# Reading the interface between a minibinder and an SMI1/KNR4 protein

The target, an SMI1/KNR4 family (SUKH-1) sequence from Allokutzneria: MRAPATARELLPPATEADVRAAERALGRRLPKELHDWWASCGGGLHPVLPHGYIPYRPVGSVSAWREWSRRHATGPQADVPAGSPGAGWHPWFVPIATDGGDHDLVVDLRPGPLHGCLFAFSHTWGVAHPPEWEGLAALLGGVADALETGGRIGRYHPATTRGGMLIWKL

The starting binder, a 78-residue minibinder: MSMEERLKAFRPNYEKLKAELARLEAGEDVDDLVKEAFKDEDGDDSEEAYKKKKATLKTTVKFGIAIYRILAFIFELN

Folding the sequences together gives this model.
Amino acid sequence: MRAPATARELLPPATEADVRAAERALGRRLPKELHDWWASCGGGLHPVLPHGYIPYRPVGSVSAWREWSRRHATGPQADVPAGSPGAGWHPWFVPIATDGGDHDLVVDLRPGPLHGCLFAFSHTWGVAHPPEWEGLAALLGGVADALETGGRIGRYHPATTRGGMLIWKL
Amino acid sequence: MSMEERLKAFRPNYEKLKAELARLEAGEDVDDLVKEAFKDEDGDDSEEAYKKKKATLKTTVKFGIAIYRILAFIFELN
């Protein structure tokens, strides 16, 4: 099954300069996986990821990071390791996609065994626990498998609308 | 260049990554791959550093394969 309307909504690759500017604004180096994603596809205007997540452009990730940081300051718990429950926003969270509503998909760059894990950050509920994926490779591997087999990633399975748009159904 | 044209140009790299992953999963000697991937880094040659670089390489290779598979599905290249 193919998704030609989704194909038309994918953005061109981000430049190296765009990604370096995002790193400067965030104050940290980003994982190679995120560099590779943006070099292949610079984000999208339509959900490509489960739940309905729309990938940010590099500048979009920075804008989201600034907004979350402004609204949800992290207290003295800045030394809590990656994947820890109950924490508020942390400046080492990197928003990579949005559901267009209450949730962003976040990469947790805090140190520890779960460095690079993925979870949803909710404006209402904060950090969703436990982390949903071990990292970007696990997420995109699961998406690729689901697309090729018609199987599931988490609770979602892929479908294509009559208009050729990729969607993720429960 | 269209995204479809770019994906066609990427297919040889995809095949290379698949071969690299097969070597990594089979437990073959991958010193050549690790040396090339990390050639610009400071030379910590410890066994611990090597294991970490190898794990990072496997993740990077898996990720590149996954990107191609997703985009190929969307653009009908497979």

The site combines the target's N-terminal stretch, M1 to P13, with helical surfaces around its W37 and L140. Binder helix 3 makes most of the contacts, and helix 1 reaches target P13. Nothing here is measured: the structures and all effects on binding are computed predictions.

Each mutant is compared with the parent sequence, meaning the best design so far. Mutations are always in the binder.

## Helix 3 and the target's helices

F73, late in binder helix 3, rests against target M1, R2 and L147. True or false: the F73W mutant is predicted to bind less tightly than the starting binder.

Result: False; it is predicted to bind more tightly, and F73W is carried forward. The tryptophan touches target R2, L147 and L166, and hydrogen bonds form with R2 and the backbone of L147. Its larger ring, with an NH that phenylalanine lacks, probably suits this spot better.

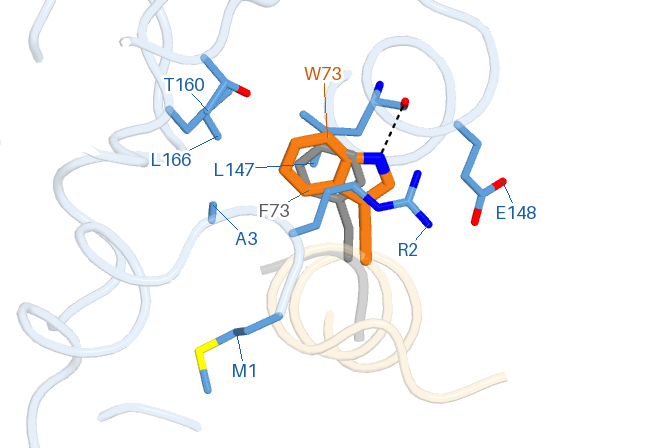
F73W, with the old side chain gray, the new one orange, and target residues including R2, L147 and L166 blue. Dashes in these pictures mark polar contacts in a single prediction; a bond that most other predictions lack is treated as absent in the text.

F63, earlier in helix 3, lies against target E33, D36, W37, L136, A137 and L140. Is the F63Y mutant predicted to bind more strongly?

Result: No, its predicted binding is weaker, and the parent sequence stands. Tyrosine hydrogen-bonds to the backbone of target E33 but loses contact with W37. The added hydroxyl may be hard to accommodate in a crowded spot.

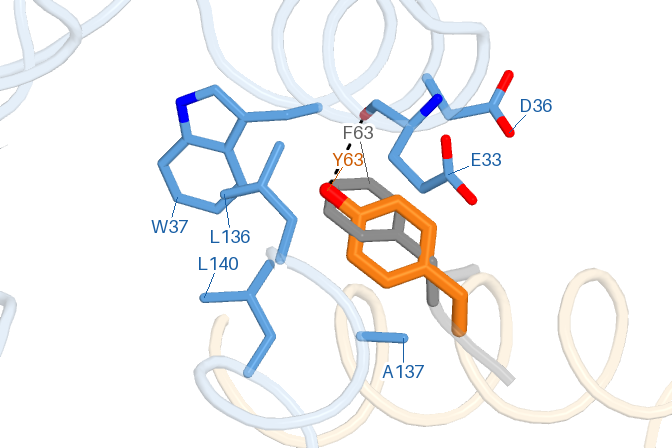
F63Y among target E33, D36, W37 and L140.

K62, in helix 3, only grazes target A137. Claim: the K62V mutant and the parent sequence have about equal predicted affinity. True or false?

Result: True, and the mutation is not kept. Valine also just brushes target A137, so probably neither side chain contributes much.

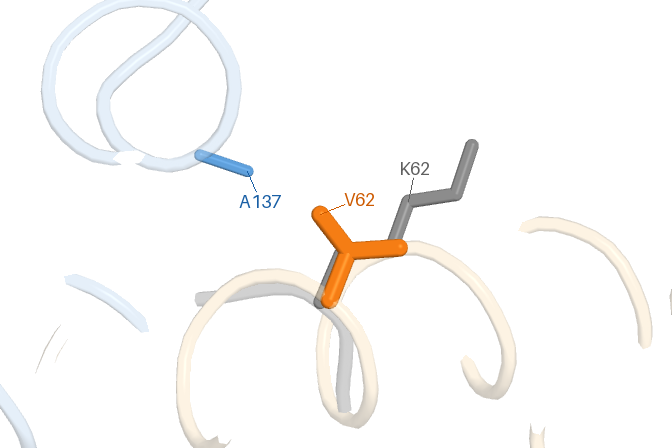
K62V beside target A137.

Binder W73 contacts target R2, L147 and L166. True or false: the W73E mutant is expected to bind less tightly than the parent sequence.

Result: True, its expected binding is weaker, so W73 stays. Glutamate hydrogen-bonds to the backbone of target M1 and still touches L147, but loses R2 and L166 and sits close to E148. Both the missing ring and repulsion between negative charges are likely costs.

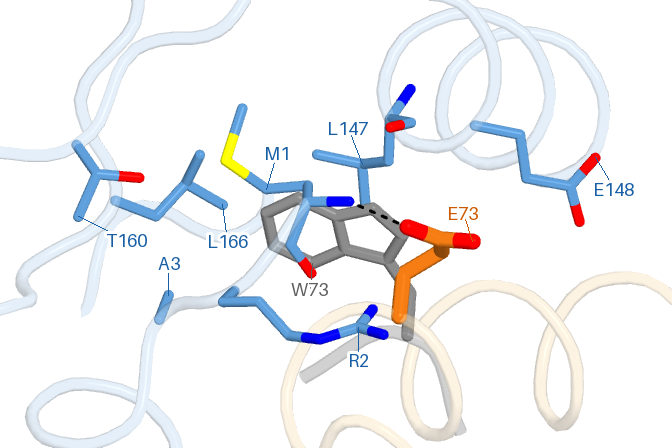
W73E with target M1, R2, L147, E148 and L166.

## Helix 1, behind the interface

Binder F10, in helix 1, has no lasting contact with the target. Is the F10Q mutant predicted to bind more strongly?

Result: Yes, the prediction is for stronger binding, and F10Q joins the parent sequence. Glutamine has no lasting contact either, although binder I74 gains one with target L10. Direct contacts do not explain the gain; a shift in how the binder's helices settle is one possibility.

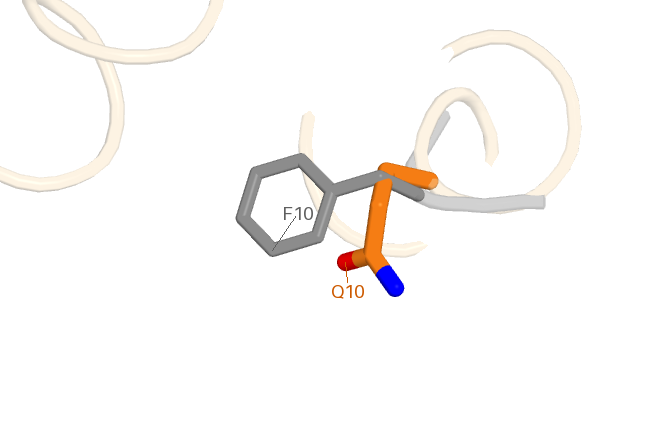
F10Q, with no target residue near enough to be drawn.

## Helix 3 near the target's N-terminus

I74, in helix 3, nestles against target T6, A7 and L10, while its backbone hydrogen-bonds to those of R2 and A3. Claim: the I74Q mutant and the parent sequence are predicted to bind about equally. True or false?

Result: False; the mutant is predicted to bind far worse and is dropped. Glutamine touches only target A7, hydrogen-bonding to its backbone. Binder W73 also loses target L166, and binder F75 loses target L10. A polar amide seems a poor substitute for hydrocarbon on this largely nonpolar patch.

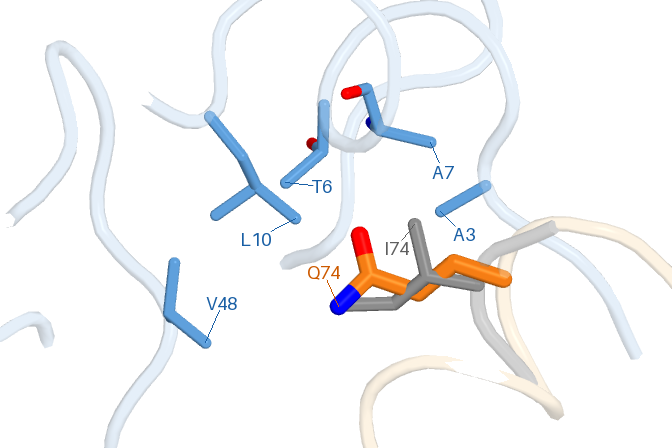
I74Q with target A3, T6, A7 and L10.

I70, a helical turn earlier, meets target L140, V143, A144 and L147. True or false: the I70L mutant is modelled as binding less tightly than the parent sequence.

Result: False; modelled binding is roughly equal, and I70 stays. Leucine keeps target L140 and exchanges the other partners for W37 and V48. One set of hydrophobic contacts apparently compensates for another.

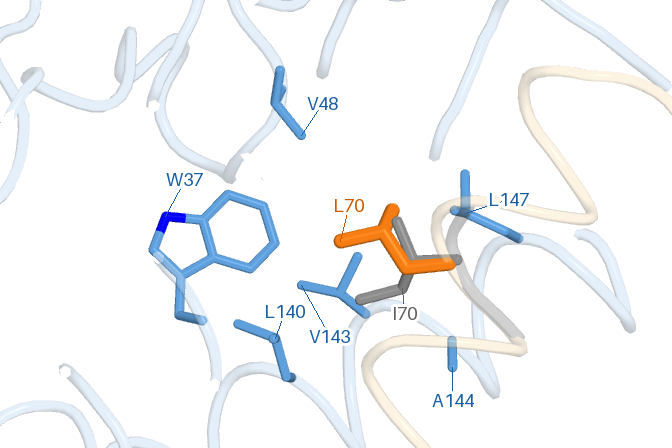
I70L among target W37, V48, L140, V143 and L147.

F75, at the end of helix 3, leans on target M1, A7 and L10. Is the F75E mutant predicted to bind more strongly?

Result: No, it is predicted to bind more weakly, so F75 remains. Glutamate only skims target M1 and A7, while binder M3 trades target C41 for L10. The likely cost is the loss of a ring covering nonpolar surface.

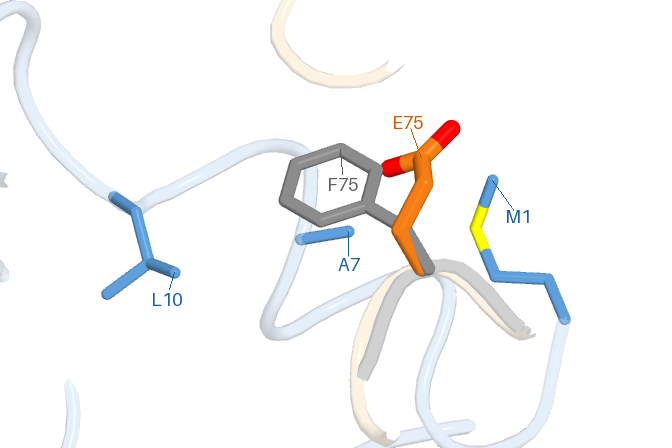
F75E beside target M1, A7 and L10.

Binder I74 presents a branched side chain to target T6, A7 and L10. Claim: the I74L mutant about matches the parent sequence in computed affinity. True or false?

Result: True, and the parent sequence is unchanged. Leucine holds on to target T6 and A7, though the L10 contact and the backbone hydrogen bonds go. Set beside I74Q, this suggests that hydrophobic character matters more here than exact shape.

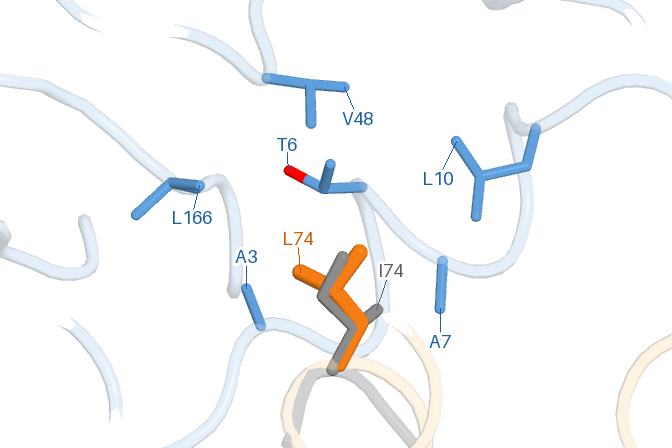
I74L with target T6, A7, L10 and V48.

The same isoleucine, against target T6, A7 and L10, now becomes glutamate. True or false: the I74E mutant is predicted to bind less tightly than the parent sequence.

Result: True, predicted binding is far weaker, and I74 stays. The mutant cannot be placed reliably on the target, so its contacts are unknown. The cost of burying a charge would fit the pattern set by glutamine and leucine.

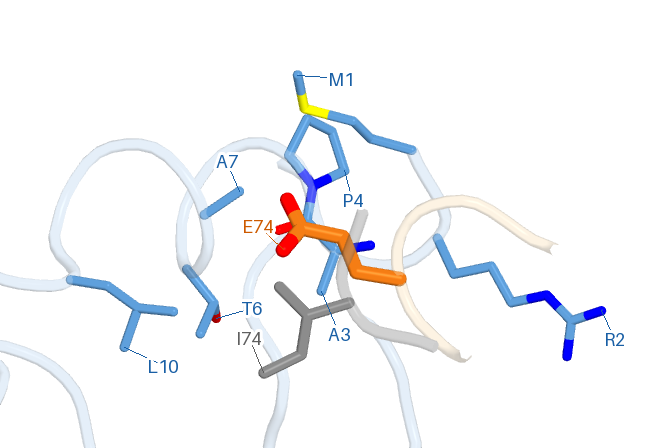
I74E laid onto the parent sequence's pose, near target T6, A7 and L10.

## Around the target's W37 and L140

Binder F63 spreads its ring across target E33, D36, W37, L136, A137 and L140. Is the F63A mutant predicted to bind more strongly?

Result: Yes, its predicted binding is stronger, and F63A is carried forward. Alanine touches only target E33 and A137, but binder I67 now reaches target L140, and binder W73 reaches target E148. Since tyrosine fares worse than phenylalanine, a ring here may keep helix 3 from seating well. A residue with many contacts is not necessarily helping.

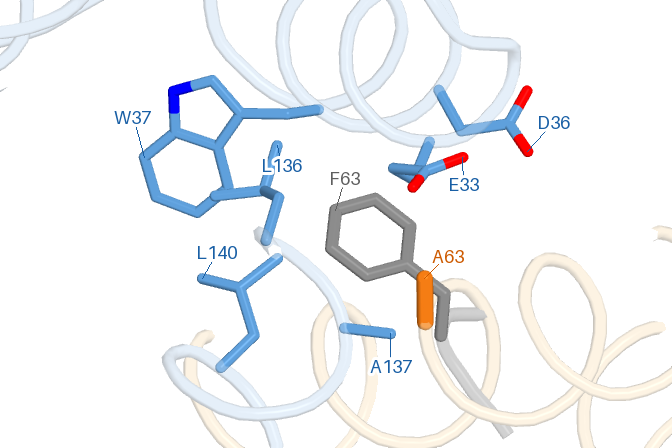
F63A among target E33, W37, A137 and L140.

E41, in a binder loop, makes glancing contact with target R29. Claim: the E41W mutant and the parent sequence are expected to bind about equally. True or false?

Result: True, and the mutation is left behind. Tryptophan finds no stable partner on the target, so this position is probably too peripheral for added bulk to help.

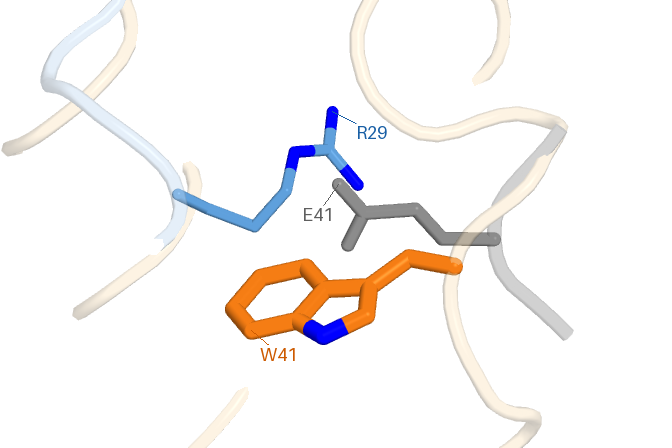
E41W near target R29.

A66, in helix 3, sits against target L140. True or false: the A66R mutant has lower predicted affinity than the parent sequence.

Result: True, so A66 is retained. Arginine touches target L140 and G141 and hydrogen-bonds to the backbone of A137. Binder L71 gains target W37 and C41, but binder A63 loses target E33 and A137, and binder W73 loses target E148. The long, charged side chain may nudge the helix out of position.

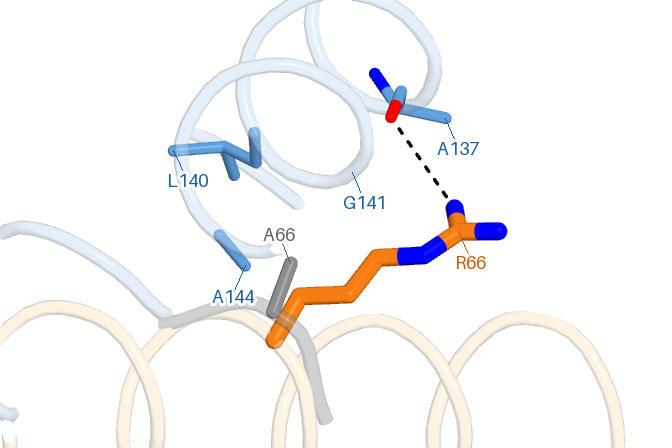
A66R with target A137, L140, G141 and A144.

Binder I70 lies against target L140, V143, A144 and L147. Is the I70E mutant predicted to bind more strongly?

Result: No, it is predicted to bind far more weakly and is discarded. Glutamate retains only target V143 and L147. Given that leucine is tolerated, the likely problem is a carboxylate drawn out of water into hydrophobic surroundings.

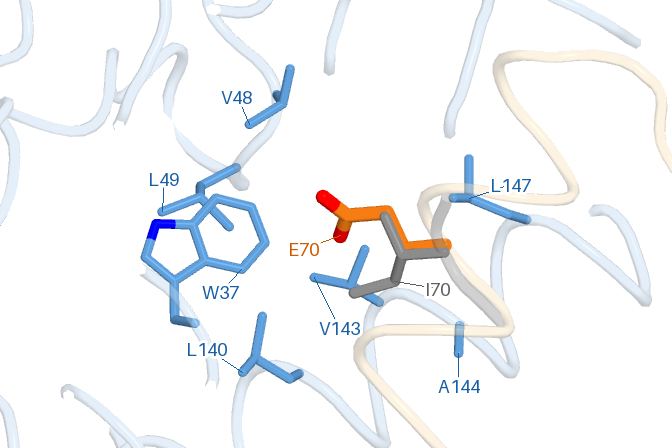
I70E among target W37, L140, V143, A144 and L147.

## Helix 1 and the middle of helix 3

Binder M3, in helix 1, touches target P13 and C41. Claim: the M3Y mutant and the parent sequence are predicted to bind about equally. True or false?

Result: True, and M3 stays. Tyrosine contacts target L10, L11 and P13 and hydrogen-bonds to the backbone of L11. It gives up target C41, however, and binder I74 loses target L10, so gains and losses may cancel.

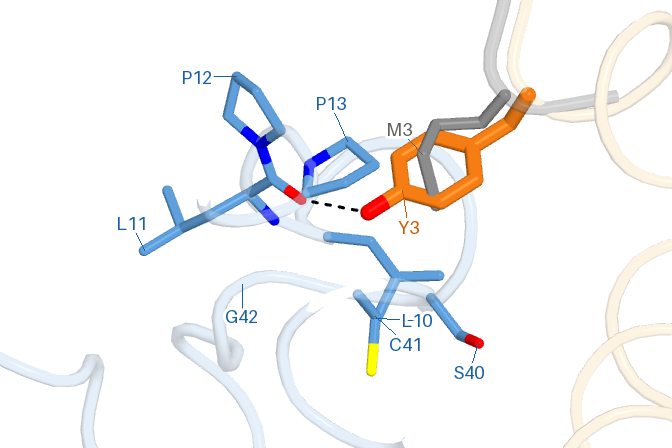
M3Y beside target L10, L11, P13 and C41.

R69, in helix 3, lies along target A144 and E148 and forms salt bridges with D145 and E148. True or false: the R69Y mutant is expected to bind less tightly than the parent sequence.

Result: False; expected binding is roughly equal, and R69 remains. Tyrosine keeps target A144 and E148 without the salt bridges. Those may add little overall, as is common where water competes for charged groups.

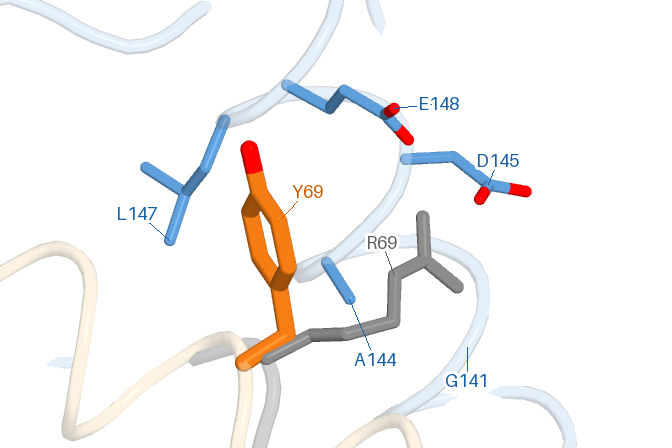
R69Y with target A144, D145 and E148.

I67, in helix 3, contacts target D36, W37 and L140. Is the I67L mutant predicted to bind more strongly?

Result: No, predicted binding is comparable, and I67 is kept. Leucine meets the same target residues, which suggests that either branched hydrocarbon fits.

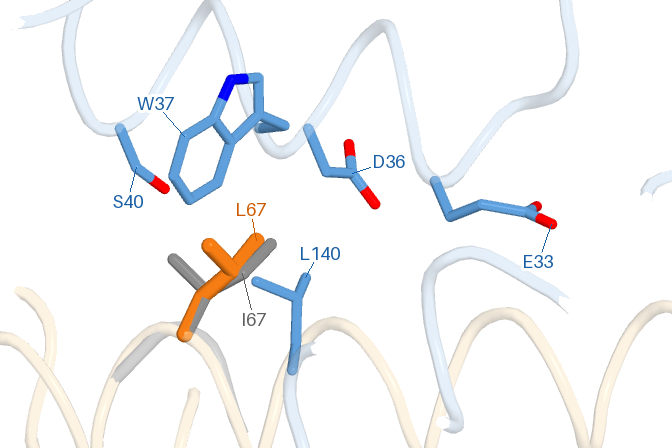
I67L among target D36, W37, S40 and L140.

## The whole interface

The best design of the series carries F10Q, F63A and F73W, and is predicted to bind far better than the starting binder, with a confidently modelled interface.

Its sequence: MSMEERLKAQRPNYEKLKAELARLEAGEDVDDLVKEAFKDEDGDDSEEAYKKKKATLKTTVKAGIAIYRILAWIFELN

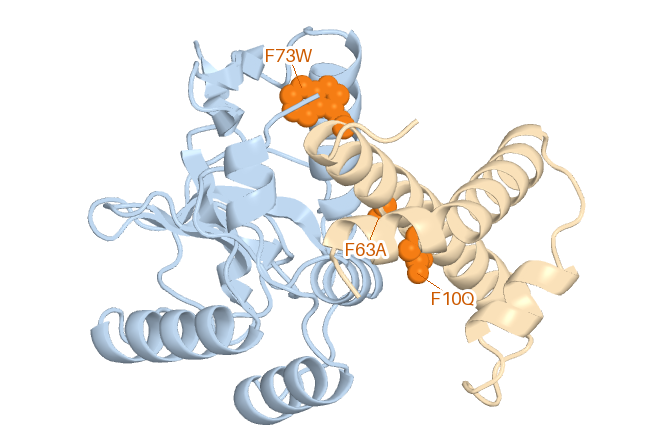
The whole final complex, with the target pale blue, the binder pale orange, and side chains that differ from the start as orange spheres.

The predictions favor a binder whose helix 3 presents a hydrophobic face. Position 70 needs a branched nonpolar side chain for the patch around target L140, and position 74 needs another for target T6, A7 and L10. Isoleucine and leucine serve about equally at both, and also at position 67 against target W37. Tryptophan is the best residue tried at 73, spanning target R2, L147 and L166, and phenylalanine is preferred to glutamate at 75.

Where the helix passes target A137 and L140, the predictions favor small side chains, with alanine at binder positions 63 and 66. They also favor glutamine over phenylalanine at binder position 10, for unclear reasons, and are largely indifferent to the mutations tried at 3, 41, 62 and 69.

For predicted affinity, the things to avoid in the binder are aromatic bulk at 63, arginine at 66, glutamate at 73 or 75 and, above all, glutamate at 70 and either glutamate or glutamine at 74.